# Antibody Fv variants against Elsinoe bifunctional protein GAL10

Target, bifunctional protein GAL10 from Elsinoe: MSVENHTINNPKTATWGLQITEADYSKMKGAFEAEDMDQKWEVVTESLSGGQLVVHINRSWTKEDFYILTVAAAKNNEKAVIEKITWENKPNFDTSEEDGKNEAAGLARGLLGCDLEGHPGGWKPSKK

Starting Fv, with its heavy chain (HC) and light chain (LC) each numbered sequentially: VH: QVQLQESGPGLVKPSQTLSLTCSFSGFSLSAEGYAAGWIRQPSGKGLEWLAYINYDDNKLYNPSLKSRLTISKDTSKNQVSLKITSVTAADTAVYFCAREKDNGLAYWGQGTLVTVSS VL: DIQMTQSTSSLSASVGDRVTITCRASQMTLYFLAWYQQKPGKAVKLLIYYARSLQSGVPSRFSGSGSGTDYTLTISSLQQEDFATYFCQQNNDKYDTFGQGTKLEIK

Structure prediction before any mutation:
């Protein structure tokens, strides 16, 4: 699916610097897509040169982007890193950087099965 | 400025087909990025979602009622319609149409009562 | 299907009170929980979406909180016009589901 027309209406941007495992990187690269509108979220990932990913998390029914993650691949002795997040600053409720990161982490965990162990906040699945 | 208005028959006999229409003003169904649908409420009870249709004509139905429901839209008339076949007294309710914005049903009609009675 | 439970069907309160209404989901909703206000004979009104975001035109005395499975709607100082039935709704799963409602009545 093309990401050319996906934009965030009221964007905020911050650096993240979150180191992630190769398993989490691979899940982000694999992209999740709602196929029959039964799922209200989709994830569309652009793979760029050098293993950089641009991960779009959007609403499948309206195609509105709510989170965009910029991810660098692992290099030599360094882990893959979520370098930057852009999130939707919802009308009539200012979404803080912490809230944006927590929300995106919860969605990556719930939709993609990411662990994101290094990020303490956001929704996490129960172990059982 | 977006307004939704339900139109329905008021009274329907058992086993017949119930037809409902939602007319939109202040918003065009030729636009992109919306979903619209139907919710009902039997007297003294809660809200029950029935069906959605999006701008791209994708449809989703409540699985307990799916065999009896048909949702459609007519962009030239700016209307969304619902049919419920083989009605019984259990289908007596106020029927609402609504439109999703920002992942909430931000726009609702006032509702139309439909009574299923002999 | 995600089931939405509002454990309190009816609450009595006075003007000026702080009121909290709770809603529990049987499965995680990833913040896509909304709160609605319904008065007899009126269109349903969206109050809160994304668990915490206030819909345009809704007074600031309304607020939402929670994540995962446990959510609350709070009215910080109850007004006469706030006596109504309040529903939560999840919009994260493929089928929308509503809580059964909490009726807020004058004490």
């Amino acid at each position: 699916m093309s990401v050319e027309n996906h934009t965030i209406n009221n964007p905020k941007t911050a650096t993240w610097g979150l180191q992630i495992t190769e398993a989490d990187y691979s899940k982000m690269k694999g992209a999740f897509e709602a196929e029959d509108m039964d799922q209200k979220w989709e994830v569309v990932t652009e793979s760029l040169s050098g293993g950089q990913l641009v991960v779009h998390i959007n609403r499948s029914w309206t195609k509105e982007d709510f989170y965009i993650l910029t991810v660098a691949a692992a290099k030599n002795n360094e882990k893959a890193v979520i370098e930057k997040i852009t999130w939707e600053n919802k009308p009539n409720f200012d979404t803080s950087e912490e809230d944006g990161k927590n929300e995106a982490a919860g969605l990556a965990r719930g939709l993609l099965g990411c662990d994101l162990e290094g990020h303490p906040g956001g929704w996490k699945p129960s172990k059982k | 400025q977006v307004q939704l208005q339900e139109s329905g028959p008021g009274l329907v006999k058992p086993s017949q087909t119930l037809s409902l229409t939602c007319s939109f003003s202040g918003f065009s169904l030729s636009a992109e990025g919306y979903a619209a649908g139907w919710i009902r409420q039997p007297s003294g009870k809660g809200l029950e979602w029935l069906a959605y249709i999006n701008y791209d004509d994708n449809k989703l139905y409540n699985p307990s009622l799916k065999s009896r429901l048909t949702i459609s839209k007519d962009t030239s008339k700016n209307q969304v319609s619902l049919k419920i076949t083989s009605v019984t007294a259990a289908d007596t309710a106020v029927y609402f149409c609504a439109r999703e914005k920002d992942n909430g049903l931000a726009y609702w009609g006032q509702g139309t009562l439909v009574t299923v009675s002999s | 299907d995600i089931q939405m439970t509002q454990s309190t069907s009816s609450l009595s309160a006075s003007v000026g009170d702080r009121v909290t209404i709770t809603c529990r989901a049987s499965q995680m909703t990833l913040y896509f929980l909304a709160w609605y206000q319904q008065k007899p004979g009126k269109a349903v009104k969206l109050l809160i979406y994304y668990a915490r975001s206030l819909q345009s035109g809704v007074p600031s005395r309304f607020s939402g909180s929670g994540s995962g499975t446990d959510y609350t709607l709070t009215i910080s100082s109850l007004q006469q016009e706030d006596f109504a039935t309040y529903f939560c709704q999840q919009n994260n799963d493929k089928y929308d589901t509503f809580g059964q409602g909490t009726k807020l009545e004058i004490k």

All structures and binding outcomes here are computed predictions, not assay results.

## Round 1: LC Arg52Trp

LC Arg52, in CDR-L2, rests against target Phe93 and forms a salt bridge with target Asp99. What Arg52Trp does, basically, is reduce predicted binding, so the starting design remains the baseline, the best design so far. The variant cannot be placed reliably on the target, but losing the charge that pairs with Asp99 is a plausible cause.

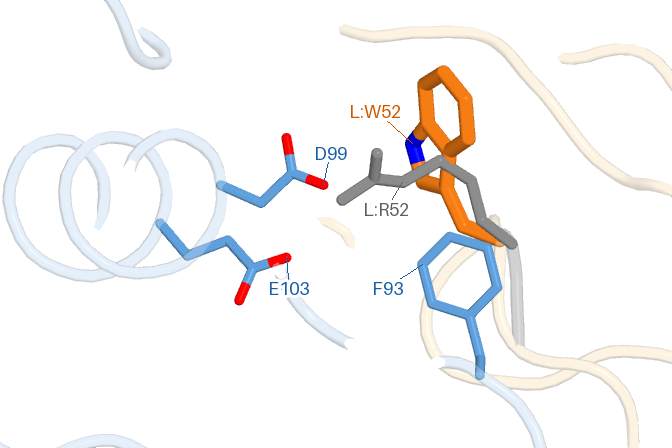
LC Arg52Trp overlaid on the earlier pose, with the old side chain gray, the new one orange, and target Phe93, Asp99 and Glu103 blue. Only one of the repeated predictions is pictured each time, with dashes for its possible hydrogen bonds; a bond that most other predictions lack is treated as absent in the text.

## Round 2: LC Phe32Trp

LC Phe32, in CDR-L1, lies against target Trp41 and Arg59. With Phe32Trp in place, the binder is predicted to roughly match the baseline. Its pose is uncertain, so how the larger ring fits is unknown. Phenylalanine stays.

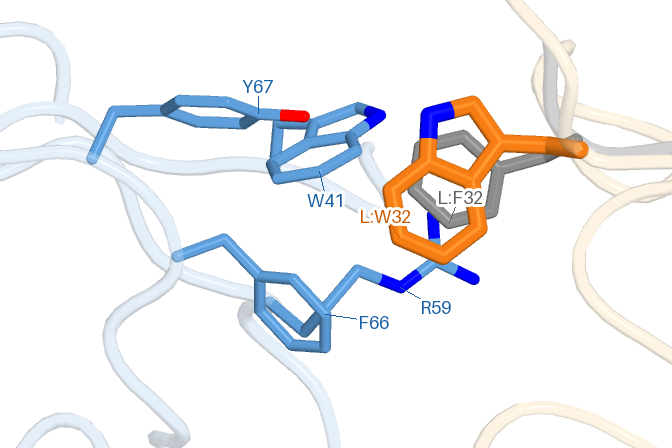
LC Phe32Trp with target Trp41, Arg59, Phe66 and Tyr67.

## Round 3: LC Asn92Phe

LC Asn92, in CDR-L3, hydrogen-bonds to target Trp41. Judged against the baseline, the Asn92Phe variant's modelled hold on the target is firmer, and it becomes the new baseline.

Phe92 bonds to Trp41 through its backbone and packs against target Trp41 and Leu107, while HC Tyr55 picks up target Thr62. The gain probably comes from covering a hydrophobic patch while still holding a hydrogen bond there.

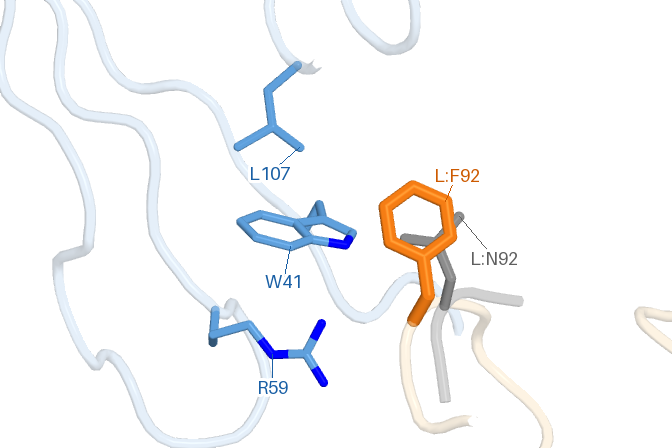
LC Asn92Phe with target Trp41, Arg59 and Leu107.

## Round 4: LC Asn91Val

The backbone of neighbouring LC Asn91 hydrogen-bonds to target Arg59. If the binder undergoes Asn91Val, the complex is expected to form about as readily. Valine makes the same backbone bond, which may be why the side chain matters little. The mutation is not kept.

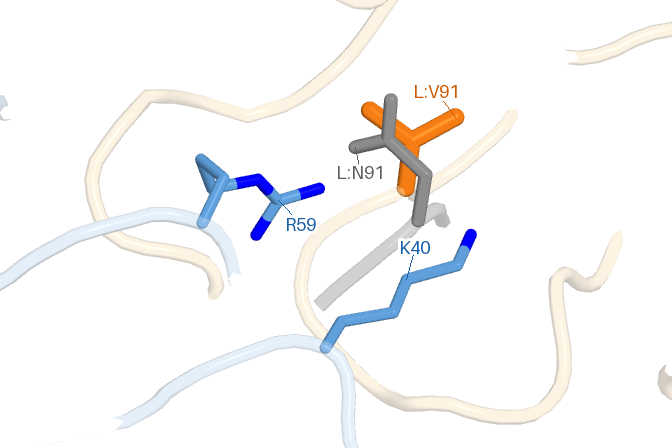
LC Asn91Val with target Lys40 and Arg59.

## Round 5: HC Ile53Glu/LC Phe32Asp

HC Ile53, in CDR-H2, only grazes target Trp61, while LC Phe32 now contacts target Trp41, Arg59 and Phe66. Making both acidic confers no clear change in predicted binding, and the baseline stands.

Glu53 finds no lasting partner. Asp32 loses Phe66 but touches and hydrogen-bonds to Trp41 and forms a salt bridge with Arg59. Polar contacts may offset the lost ring, although several HC contacts also shift and the two mutations cannot be separated.

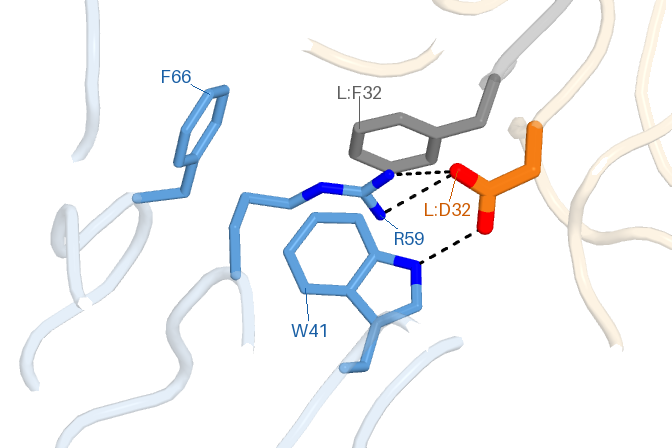
LC Phe32Asp with target Trp41, Arg59 and Phe66.

## Round 6: LC Asp93Tyr

LC Asp93, in CDR-L3, makes only glancing contact with target Lys40. As for Asp93Tyr, computed binding is essentially unaffected, so aspartate stays. Tyrosine packs against and hydrogen-bonds to target Gln39, but other contacts are reshuffled, with HC Leu60 leaving target Trp61. The gains and losses may cancel.

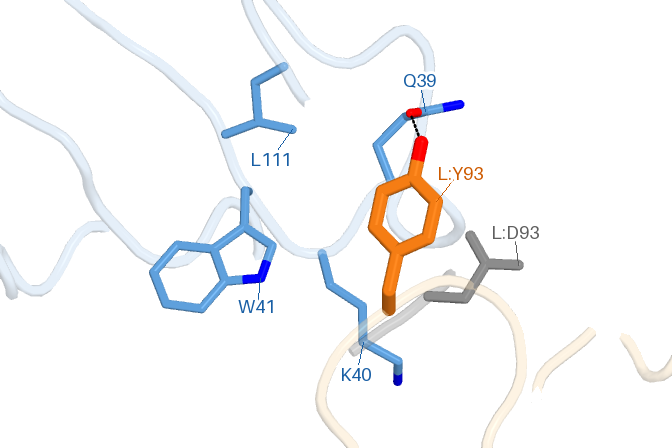
LC Asp93Tyr with target Gln39, Lys40, Trp41 and Leu111.

## Round 7: LC Leu54Arg/Asp93Gln

LC Leu54, in CDR-L2, bonds through its backbone to target Asn92, and LC Asp93 brushes target Lys40. What this pair does, basically, is leave predicted binding as it was, and neither mutation is kept.

Arg54 retains the backbone bond, Gln93 only skims target Asp38, Lys40 and Trp123, and LC Phe92 reaches Trp123. Neither new side chain seems to find a substantial partner.

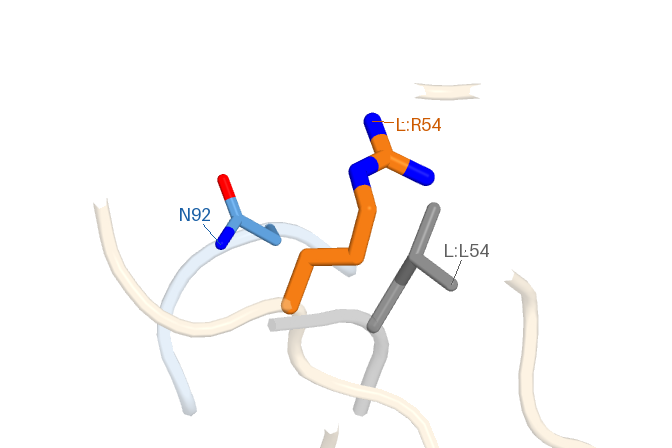
LC Leu54Arg with target Asn92.

## Round 8: HC Asn54Leu/Glu100Ala

HC Asn54, in CDR-H2, touches target Trp61 and hydrogen-bonds to its backbone. HC Glu100, in CDR-H3, hardly reaches target Arg59 and Trp61. With Asn54Leu/Glu100Ala in place, the binder is predicted to outbind the baseline, and both mutations carry forward.

Leu54 and Ala100 both pack against Trp61. HC Lys101 and Asp102 gain salt bridges to target Glu64 and Arg59 respectively, while some contacts lapse, including the bond from HC Asn103 to Arg59. Nonpolar neighbours plausibly suit the Trp61 ring, but neither mutation can be credited alone.

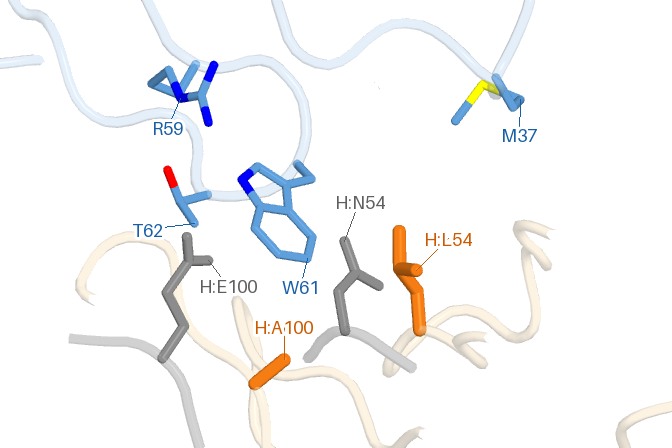
HC Asn54Leu/Glu100Ala with target Met37, Arg59, Trp61 and Thr62.

## Round 9: HC Leu54Trp/LC Lys94Asn

HC Leu54 sits against target Trp61. LC Lys94, in CDR-L3, lies along target Asp38 and Gln39 and forms a salt bridge with Asp38. The double mutant's modelled hold on the target is looser than the baseline's, and it is dropped.

Trp54 still touches Trp61. Asn94 keeps its packing but trades the salt bridge for a bond to the backbone of target Lys40, and HC Asp102 loses contacts with target Trp61 and Thr62. The missing charge, the bulk at HC 54, or both could be responsible.

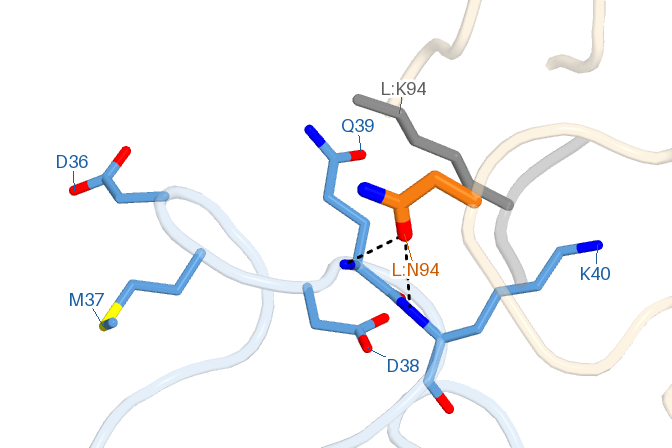
LC Lys94Asn with target Asp36, Met37, Asp38, Gln39 and Lys40.

## Round 10: LC Met28Asp

LC Met28, in CDR-L1, leans on target Trp123. If the binder undergoes Met28Asp, the complex is expected to form less readily, so methionine stays.

Asp28 still meets Trp123, but a short, charged side chain is probably a poor partner for that ring. Nearby, LC Tyr31 gives up target Phe66, Tyr67 and Lys90 for target Phe93, suggesting that the loop shifts.

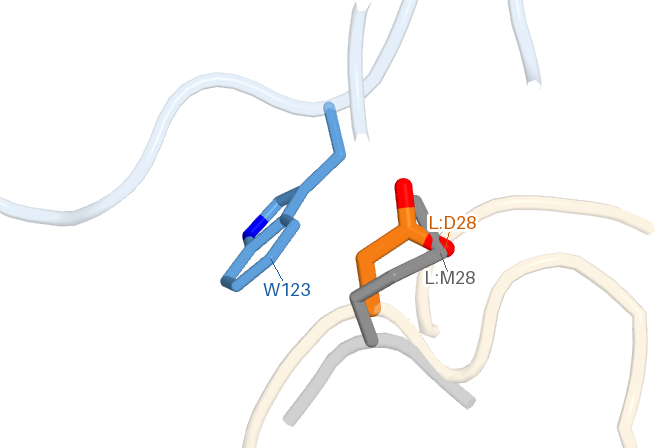
LC Met28Asp with target Trp123.

## Round 11: HC Lys101Thr

HC Lys101, in CDR-H3, forms a salt bridge with target Glu64. Judged against the baseline, Lys101Thr confers improved predicted binding and is adopted.

Thr101 packs against target Thr62. Next door, HC Asp102 loses its salt bridge to target Arg59 but gains backbone-mediated bonds with target Arg59 and Trp61, touches target Lys40, and no longer sits near the like charge of Glu64. A better-seated loop with less repulsion seems to outweigh the lost salt bridges.

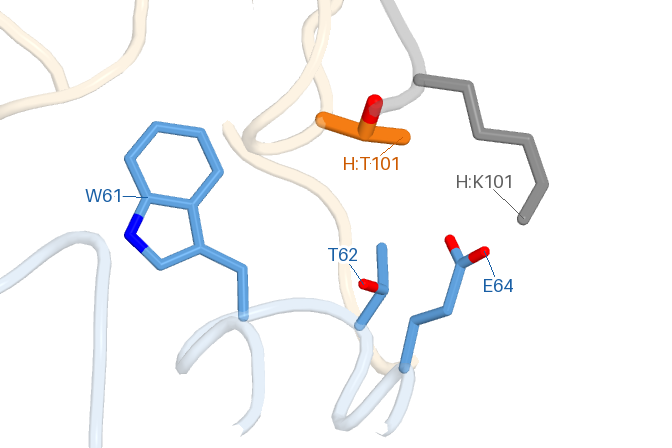
HC Lys101Thr with target Trp61, Thr62 and Glu64.

## Round 12: HC Leu54Met/Asp102Trp

HC Leu54 contacts target Trp61, while HC Asp102 nestles among target Lys40, Arg59, Trp61 and Thr62 in a web of hydrogen bonds. With Leu54Met/Asp102Trp, computed binding suffers severely, and the baseline is unchanged.

Met54 stays on Trp61, but Trp102 lies against target Glu64 and Pro91 instead, and HC Thr101 leaves Thr62. The large ring probably cannot occupy the aspartate's niche, though a contribution from Met54 is not excluded.

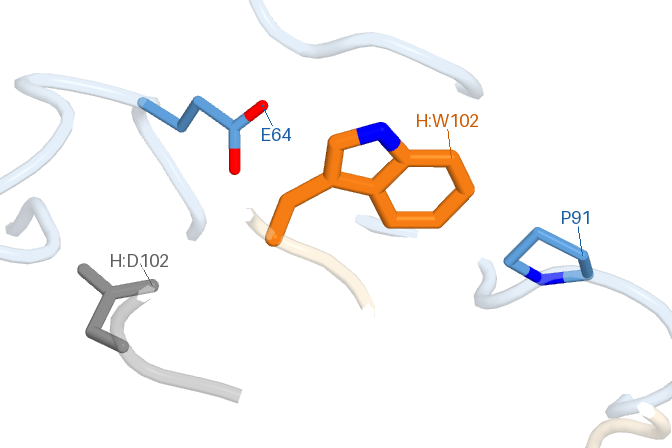
HC Asp102Trp with target Glu64 and Pro91, the earlier binder overlaid on the new pose.

## Round 13: HC Leu105Ile

HC Leu105, in CDR-H3, has no persistent contact with the target. What Leu105Ile does, basically, is leave predicted binding where it was, presumably because isoleucine is equally uninvolved. The baseline stands.

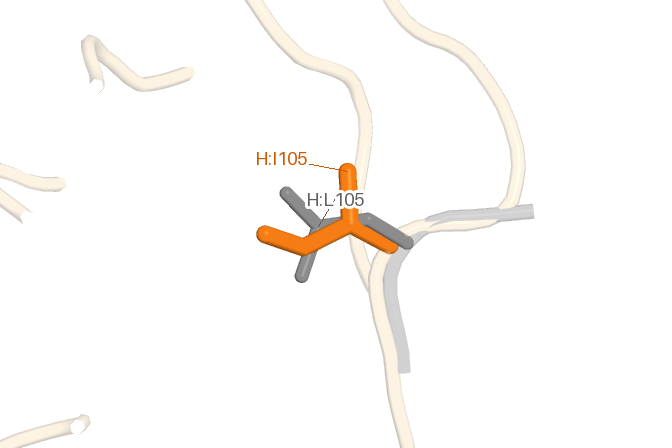
HC Leu105Ile, with no target residue near enough to draw.

## Round 14: HC Leu54Ile/LC Phe32Leu

HC Leu54 touches target Trp61, and LC Phe32 spans target Trp41, Arg59 and Phe66. With both mutations in place, the binder is predicted to underperform the baseline by a wide margin, and both are discarded.

Ile54 keeps Trp61, while Leu32 keeps Trp41 and Arg59 but misses Phe66. HC Thr101 leaves target Thr62, and HC Asp102 returns to the vicinity of target Glu64, largely undoing the arrangement from round 11. Either mutation could cause this. Losing Phe66 is unlikely to be the whole explanation, since the round 5 variant loses it at no net cost.

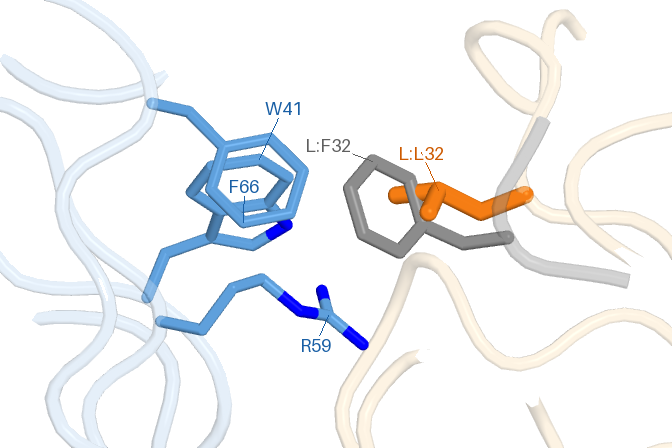
LC Phe32Leu with target Trp41, Arg59 and Phe66.

## Round 15: HC Leu105Ile/LC Leu30Ile

HC Leu105 has no stable target partner, and LC Leu30, in CDR-L1, contacts target Glu103 and Trp123. With isoleucine at both positions, the modelled hold on the target is firmer, and this variant becomes the baseline.

Ile105 remains out of contact, Ile30 adds target Leu107, and HC Leu60 regains target Trp61. Because Leu105Ile alone is neutral, Leu30Ile probably supplies the gain, its branching perhaps fitting this patch more closely.

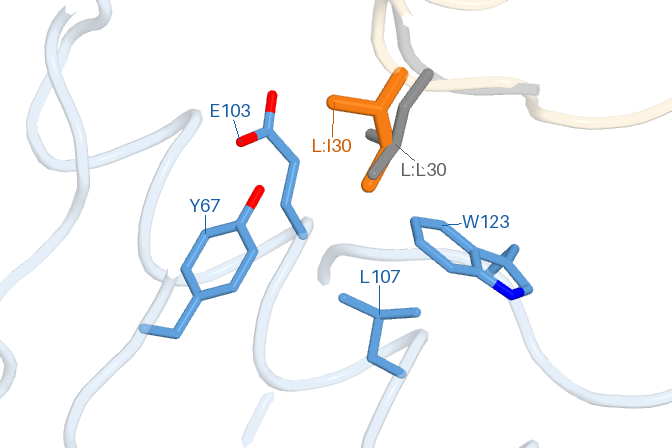
LC Leu30Ile with target Tyr67, Glu103, Leu107 and Trp123.

## Round 16: LC Ile30Gln

LC Ile30 fits against target Glu103, Leu107 and Trp123. If the binder undergoes Ile30Gln, the complex is expected to form less readily, so isoleucine stays.

Gln30 retains only Glu103. LC Met28 also leaves Trp123, LC Tyr31 leaves target Phe66, and HC Leu60 leaves target Trp61. A polar amide seems unable to replace the hydrophobic packing that steadies CDR-L1.

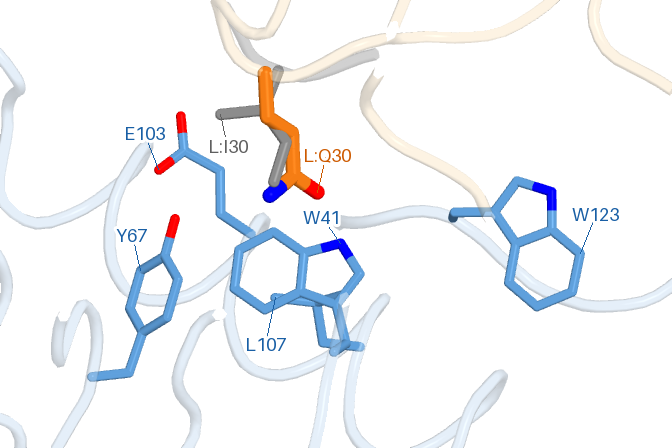
LC Ile30Gln with target Trp41, Tyr67, Glu103, Leu107 and Trp123.

## Round 17: LC Tyr50Phe/Asp93Glu

LC Tyr50, in CDR-L2, hydrogen-bonds to target Glu64 and lies against target Phe66, Lys90 and Phe93. The backbone of LC Asp93 now bonds to target Lys40. Tyr50Phe/Asp93Glu confers no appreciable change in predicted binding and is not kept.

Phe50 preserves the packing without the Glu64 bond, and Glu93 preserves the backbone bond. At LC 50, the ring appears to matter more than the hydroxyl.

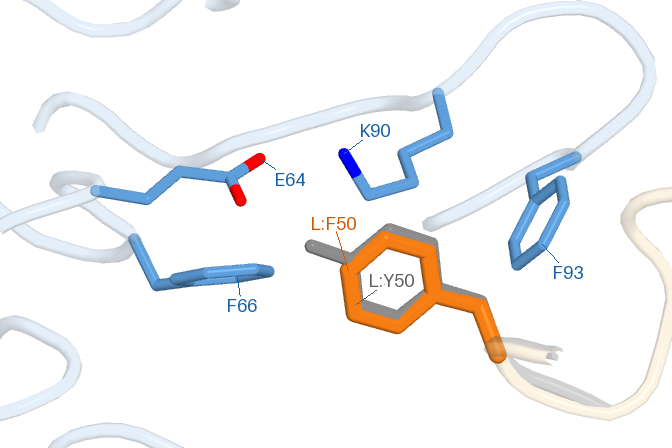
LC Tyr50Phe with target Glu64, Phe66, Lys90 and Phe93.

## Resulting design

The best design overall is the round 15 variant, carrying HC Asn54Leu/Glu100Ala/Lys101Thr/Leu105Ile and LC Leu30Ile/Asn92Phe. It is predicted to bind far better than the starting Fv.

Final sequence: VH: QVQLQESGPGLVKPSQTLSLTCSFSGFSLSAEGYAAGWIRQPSGKGLEWLAYILYDDNKLYNPSLKSRLTISKDTSKNQVSLKITSVTAADTAVYFCARATDNGIAYWGQGTLVTVSS VL: DIQMTQSTSSLSASVGDRVTITCRASQMTIYFLAWYQQKPGKAVKLLIYYARSLQSGVPSRFSGSGSGTDYTLTISSLQQEDFATYFCQQNFDKYDTFGQGTKLEIK

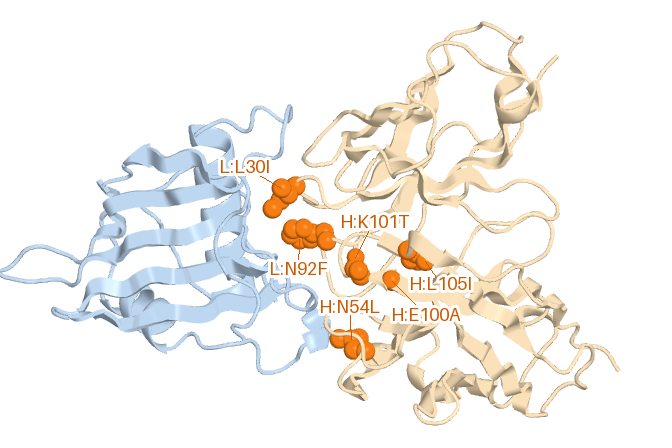
The final complex, with the target pale blue, the binder pale orange, and side chains that differ from the start as orange spheres.

## What the target wants from a binder

The predictions favor hydrophobic cover for target Trp41, Leu107 and Trp123, supplied by LC Phe92, Ile30 and Met28. Around target Trp61 they favor HC Leu54 and Ala100 as a pair, alongside HC Ala35, Tyr52 and Leu60. CDR-H3 does best with small polar residues, HC Thr101 and Asp102, seated against target Arg59 to Thr62 with the acid clear of target Glu64.

The favored design also keeps aromatic rings at LC 32 and 50 against target Phe66, LC Arg52 beside target Phe93, and salt bridges from LC Lys94 and Asp96 to target Asp38 and Lys40. LC 91 and 93 bond through the backbone and tolerate the substitutions tried.

The predictions argue against aspartate at LC 28, glutamine at LC 30 and tryptophan at LC 52. Tryptophan at HC 102, leucine at LC 32 and asparagine at LC 94 also look risky, though each is tested only alongside a replacement of HC Leu54, which may share the blame.